# Nanobody mutations against a DUF1330 domain-containing protein

The target is a DUF1330 domain-containing protein from Gammaproteobacteria.

Target sequence: MRFEMLVGLNLSNESLYTAYREAMAPLLTAHEGGFGCDFKVSEVLKAPADTGDATSINRVFTIYFASEQQKDAFFNHEAYQAIKAEYFEKSVNSTTIIASYFNTN

Starting nanobody, numbered sequentially: EVQLVESGGGLVQAGGSLRLFCAASGFTVSDYHTAWLRQAPGKRREWVALILKTGKTLYADSVKDRFTISRDNAKNTVSLQMNSLKPEDTAIYFCARGVGYDSALWGQGTQVTVSS

Every structure and effect on binding here comes from a model's predictions, not from measurement.

## Leu58Tyr and Ala104Tyr

What do tyrosines at the binder's CDR2 position 58 and CDR3 position 104 do?

Predicted affinity falls sharply. Leu58 originally rests against the target's Ala82, and Ala104 against its Pro26, but the model cannot place this variant reliably. Either ring might crowd its helix.

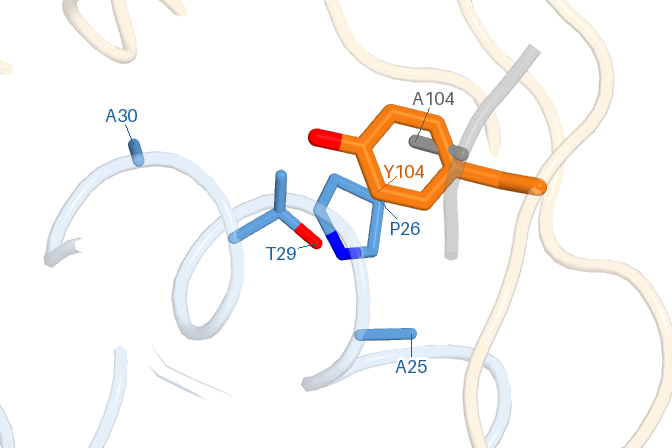
Ala104Tyr near Ala25, Pro26, Thr29 and Ala30, with the old side chain gray, the new one orange and target residues blue. The close-ups each come from a single predicted structure, whose polar contacts are dashed; the discussion ignores those that don't recur across predictions.

## His33Trp and Gly98Phe

How does the binder fare with His33Trp in CDR1 and Gly98Phe in CDR3?

It is far less likely to bind, by the model. His33 normally hydrogen-bonds to the backbone of target Ala19 and nestles against Glu22, Ala23 and Tyr87, while Gly98 skims the Glu22 helix. No dependable complex emerges, perhaps because the larger side chains lack room.

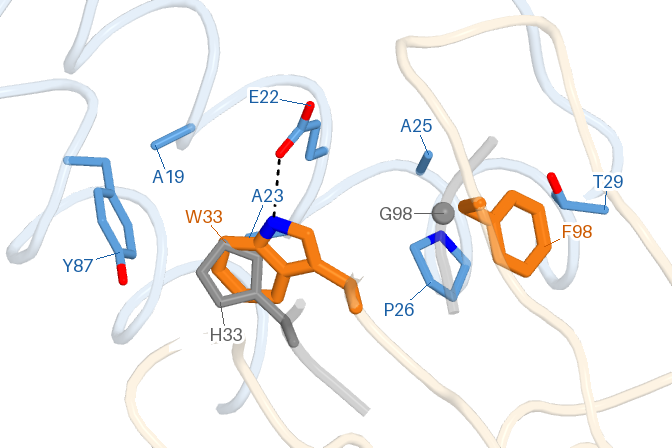
His33Trp and Gly98Phe near target Ala19, Glu22, Pro26 and Tyr87.

## Lys53Arg and Tyr101Glu

What follows from Lys53Arg in CDR2 together with Tyr101Glu in CDR3?

The modelled interaction gets stronger, and this variant becomes the running best. Tyr101 lay against target Arg21 and hydrogen-bonded to Asp38. Glu101 forms a salt bridge with target Arg59, a hydrogen bond to Thr18 and a backbone hydrogen bond to Arg21, although it sits near the like-charged Asp38. Arg53, like the lysine, only grazes the target. The contacts point toward Glu101, but neither mutation is tested alone.

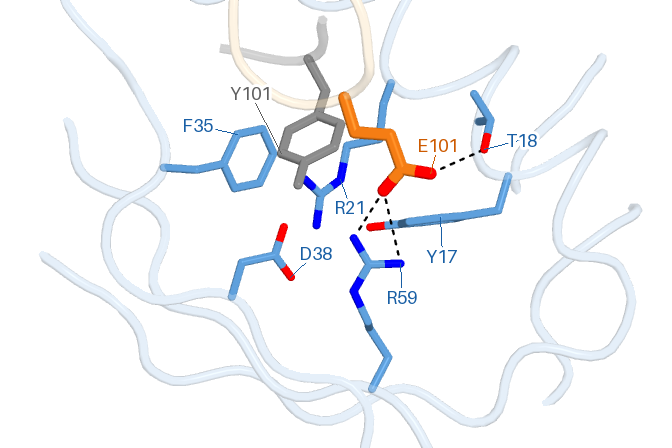
Tyr101Glu near target Thr18, Arg21, Asp38 and Arg59.

## Leu58Arg

What does a positive charge at binder position 58 do?

Predicted affinity holds steady, and the running best keeps leucine. Arginine maintains the contact with target Ala82, plausibly through its hydrocarbon stem. Binder His33 gains a hydrogen bond to target Tyr87 without evident benefit.

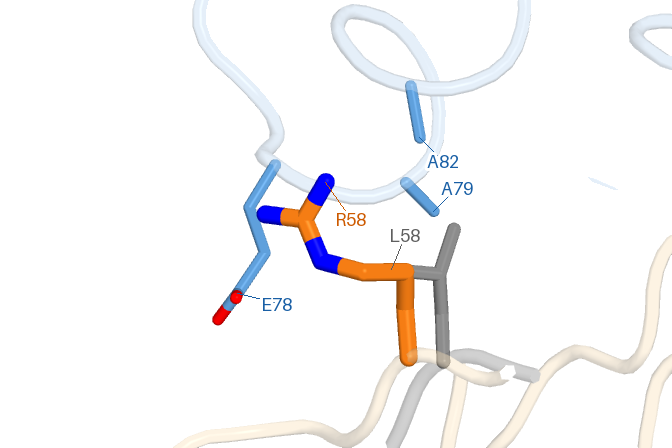
Leu58Arg near target Glu78, Ala79 and Ala82.

## His33Tyr and Ala104Ser

How does the binder respond to His33Tyr paired with Ala104Ser?

The modelled interaction gets much weaker, and the binder's placement becomes uncertain. Tyrosine may not reproduce histidine's fit against target Ala19, and serine brings a polar group to the nonpolar ring of target Pro26. Either could be responsible.

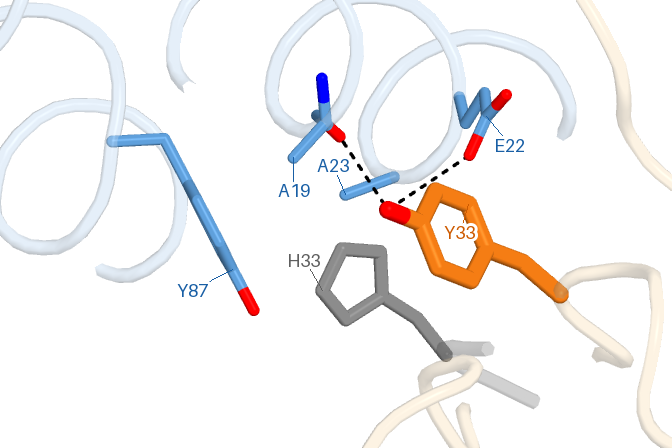
His33Tyr near target Ala19, Glu22, Ala23 and Tyr87.

## Leu58Gln

What happens with a neutral, polar glutamine at binder position 58?

By the model, binding is about as likely as before, so leucine stays. Gln58 still meets target Ala82, though binder His33 loses touch with target Glu22. Position 58 appears to tolerate flexible side chains of differing polarity.

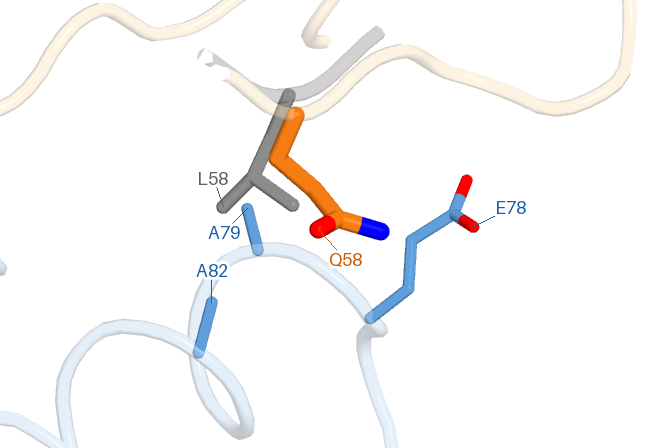
Leu58Gln near target Glu78, Ala79 and Ala82.

## Tyr59Ile and Asp102Ile

What do isoleucines at the binder's CDR2 position 59 and CDR3 position 102 change?

The modelled interaction is essentially unchanged, and neither is kept. Position 59 brushes target Glu78 with either side chain, and Ile102 leans on target Phe35 as aspartate did. A more hydrophobic neighbor for that ring brings no apparent gain in this pairing.

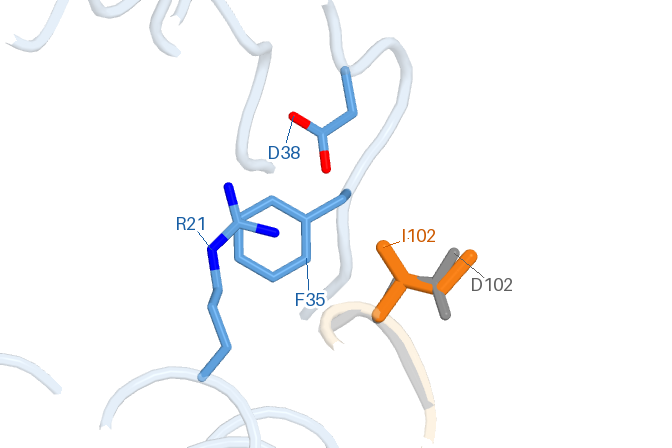
Asp102Ile near target Arg21, Phe35 and Asp38.

## Leu52Ile and Gly100Ala

What is the effect of Leu52Ile in CDR2 with Gly100Ala in CDR3?

Predicted affinity falls steeply. In the running best, Leu52 touches target Glu86 and Gly100 passes lightly by Arg21 and Glu22, but the variant has no reliable docking position. Isoleucine branches closer to the backbone, and alanine restricts a loop more than glycine does, so either might disturb the fit.

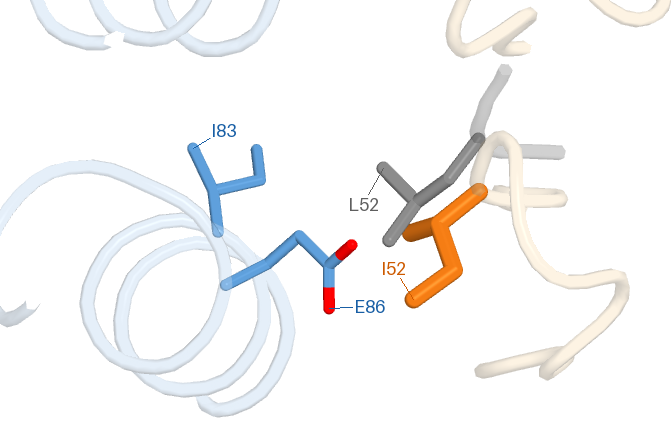
Leu52Ile near target Ile83 and Glu86.

## Leu50Val and Glu101Asp

What comes of shortening both Leu50 in CDR2 and Glu101 in CDR3?

This binder is much less likely to bind, by the model. Val50 loses leucine's hold on target Ile83. Asp101 forms a salt bridge with target Arg21 but gives up Arg59 and Thr18, while remaining near Asp38. Binder Asp102 gains a hydrogen bond to the backbone of target Phe35, which does not compensate. Reach may matter at both mutated positions.

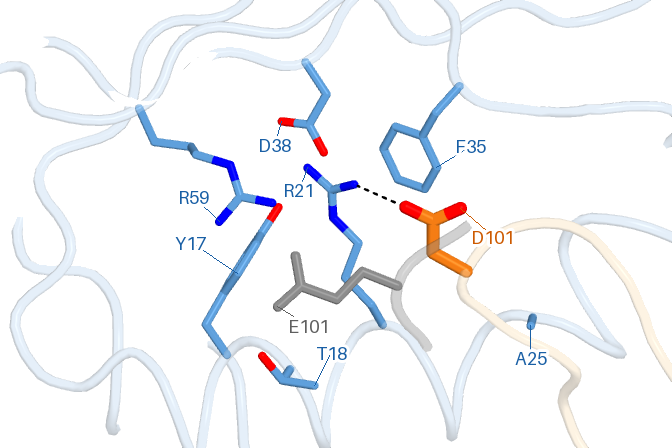
Glu101Asp near target Thr18, Arg21, Phe35, Asp38 and Arg59.

## Gly98Ala and Gly100Gln

What happens when these CDR3 glycines acquire side chains?

The modelled interaction weakens greatly. Ala98 now presses against target Glu22, which Gln100 only grazes. Binder Glu101 loses its backbone hydrogen bond to target Arg21, and binder Ala104 and Trp106 leave target Pro26, although binder Ala35 reaches it. The loop may need one or both glycines to lie properly along this helix.

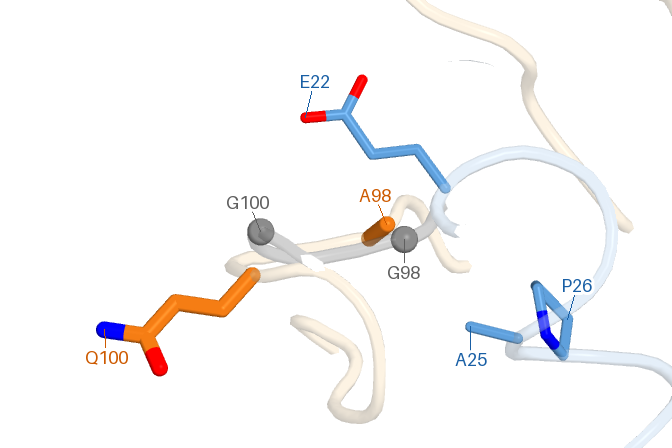
Gly98Ala and Gly100Gln near target Glu22, Ala25 and Pro26.

## Tyr32Arg

How does arginine compare with tyrosine at the binder's CDR1 position 32?

Predicted affinity rises, and Arg32 joins the running best. Tyrosine made only glancing contact with target Glu22, whereas arginine forms a salt bridge with it. Since this is the only mutation, pairing a long, positive side chain with that acid is the likely reason.

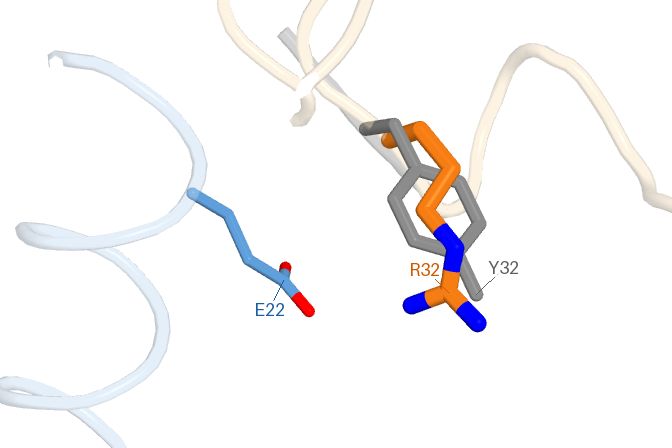
Tyr32Arg beside target Glu22.

## Leu50Asp and Glu101Gln

What results from adding an acid at binder position 50 and removing one at 101?

Predicted affinity falls. Asp50 scarcely reaches target Ile83, a poor partner for a charge. Gln101 keeps the backbone hydrogen bond to target Arg21, but trades the Arg59 salt bridge for a hydrogen bond and no longer hydrogen-bonds to Thr18. Binder His33 also loses its bond to target Ala19. A new salt bridge between binder Arg53 and target Glu22 apparently cannot offset these losses.

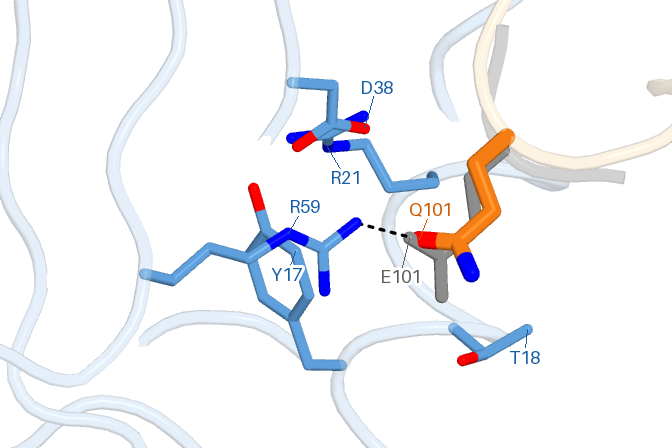
Glu101Gln near target Thr18, Arg21, Asp38 and Arg59.

## Ser103Ala and Ala104Leu

How do the neighboring CDR3 mutations Ser103Ala and Ala104Leu affect the binder?

It is more likely to bind, by the model, and both mutations enter the running best. Where Ala104 touched target Pro26, leucine spans Ala25, Pro26 and Thr29. Ala103 makes no consistent contact, and Ser103 made little. Binder Ala35 and Leu37 also close on Pro26, while binder Leu52 and Lys56 let go of target Glu86. Fuller hydrophobic coverage around the proline probably helps, though Leu104 is not tested separately.

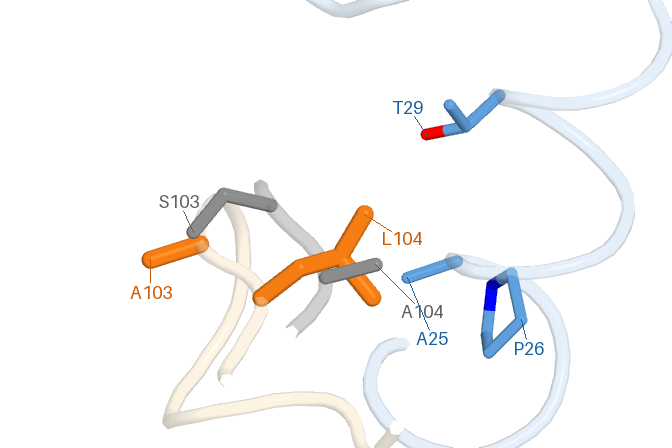
Ala104Leu and Ser103Ala near target Ala25, Pro26 and Thr29.

## Leu58Tyr

What does Leu58Tyr do by itself in the running best?

The modelled interaction gets far weaker. Tyrosine keeps leucine's contacts with target Ala79 and Ala82 and adds Glu78. Elsewhere, binder Gly98 gains a backbone hydrogen bond to target Glu22, but His33 loses its bond to target Ala19 and Leu37 parts from target Pro26. The rigid ring may shift the binder in a way that flexible arginine and glutamine do not.

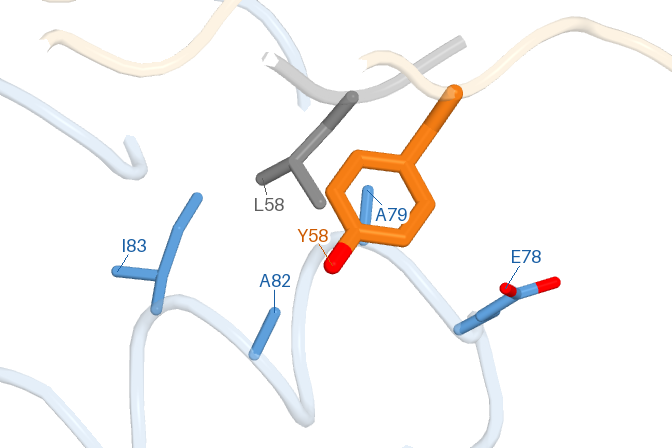
Leu58Tyr near target Glu78, Ala79, Ala82 and Ile83.

## Leu52Ile and Leu58Phe

What follows when these CDR2 leucines become isoleucine and phenylalanine?

Predicted affinity falls a long way. Ile52 retains target Tyr87 and adds Glu86, Phe58 retains Ala79 and Ala82, and binder Trp47 loses target Pro26. These modest changes do not explain the drop, though it agrees with the earlier variants carrying Ile52 or a ring at 58.

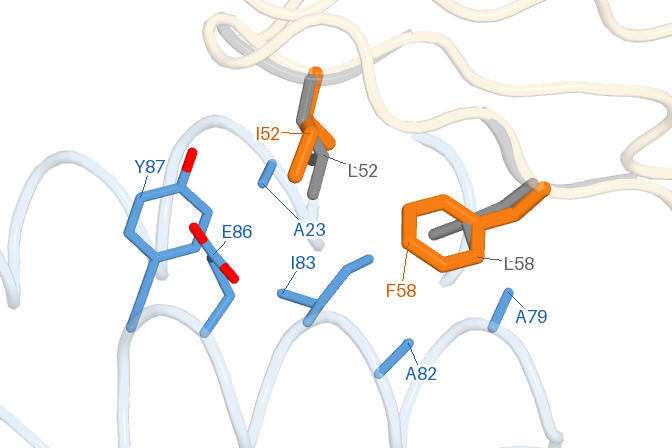
Leu58Phe and Leu52Ile near target Ala79, Ala82, Glu86 and Tyr87.

## His33Trp and Leu52Val

What happens when binder position 33 grows to tryptophan and position 52 shrinks to valine?

Binding becomes far less likely, by the model, which finds no trustworthy arrangement of the two proteins. His33 and Leu52 both touch target Tyr87 in the running best, so the pair may disrupt a shared site.

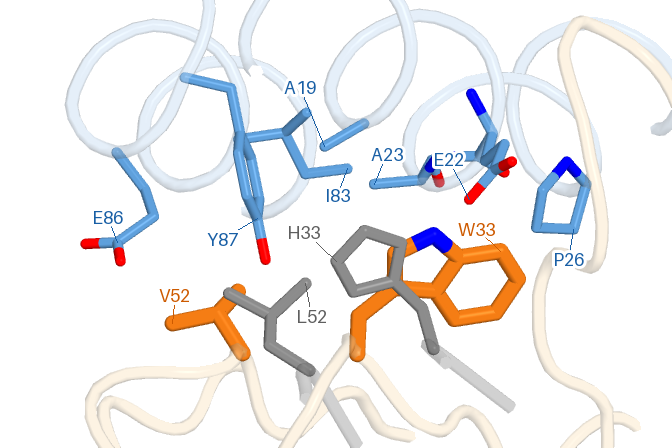
His33Trp and Leu52Val near target Ala19, Glu22, Glu86 and Tyr87.

## Gly98Phe

What does Gly98Phe alone do to the binder?

Predicted affinity falls markedly. Phenylalanine lies against target Arg21, Glu22 and Ala25, where glycine made little contact. However, binder Glu101 pulls back from target Tyr17 and Thr18, and binder Leu37 from target Pro26. The ring probably wedges the loop out of position.

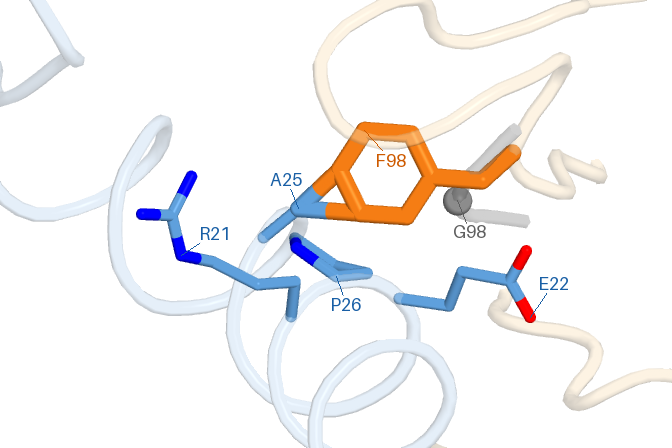
Gly98Phe near target Arg21, Glu22, Ala25 and Pro26.

## What the target wants from a binder

The best design overall carries Tyr32Arg, Lys53Arg, Tyr101Glu, Ser103Ala and Ala104Leu. Its interface is modelled with confidence, and its predicted affinity is far above that of the starting nanobody.

Final sequence: EVQLVESGGGLVQAGGSLRLFCAASGFTVSDRHTAWLRQAPGKRREWVALILRTGKTLYADSVKDRFTISRDNAKNTVSLQMNSLKPEDTAIYFCARGVGEDALLWGQGTQVTVSS

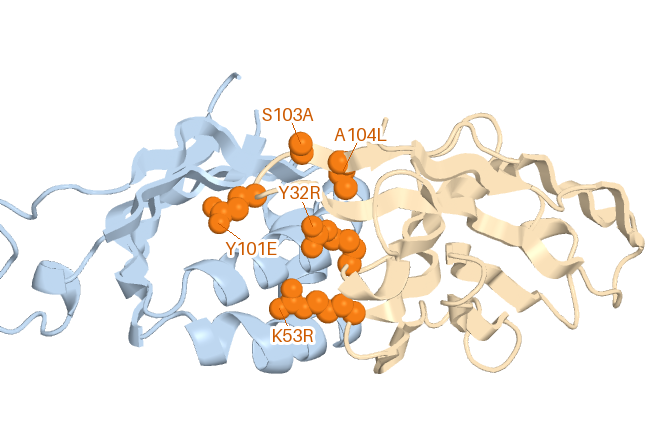
The final complex, with the target pale blue, the binder pale orange and side chains that differ from the start as orange spheres.

The predictions favor a nonpolar cluster around target Pro26, supplied by the binder's Leu104, Ala35, Leu37 and Trp47. They also favor binder leucines at 50, 52 and 58 along the target helix bearing Ala82, Ile83 and Tyr87, although 58 tolerates arginine or glutamine.

Among polar contacts, they favor binder Glu101 reaching target Thr18 and Arg59, and binder His33 bonding to the backbone of target Ala19. Binder Arg32 helps too, although its salt bridge to target Glu22 is not evident in the final model. There, the framework's Arg44 and Lys64 pair with target Glu32 and Glu78.

The predictions most clearly disfavor Tyr58 and Phe98 in the binder, each costly alone despite adding contacts. Variants that replace His33, Leu50, Leu52, Gly100 or Glu101 also fare worse, though always with a second mutation present. The safest course, by the model, is to preserve those residues and Gly98, and to keep aromatic rings out of position 58.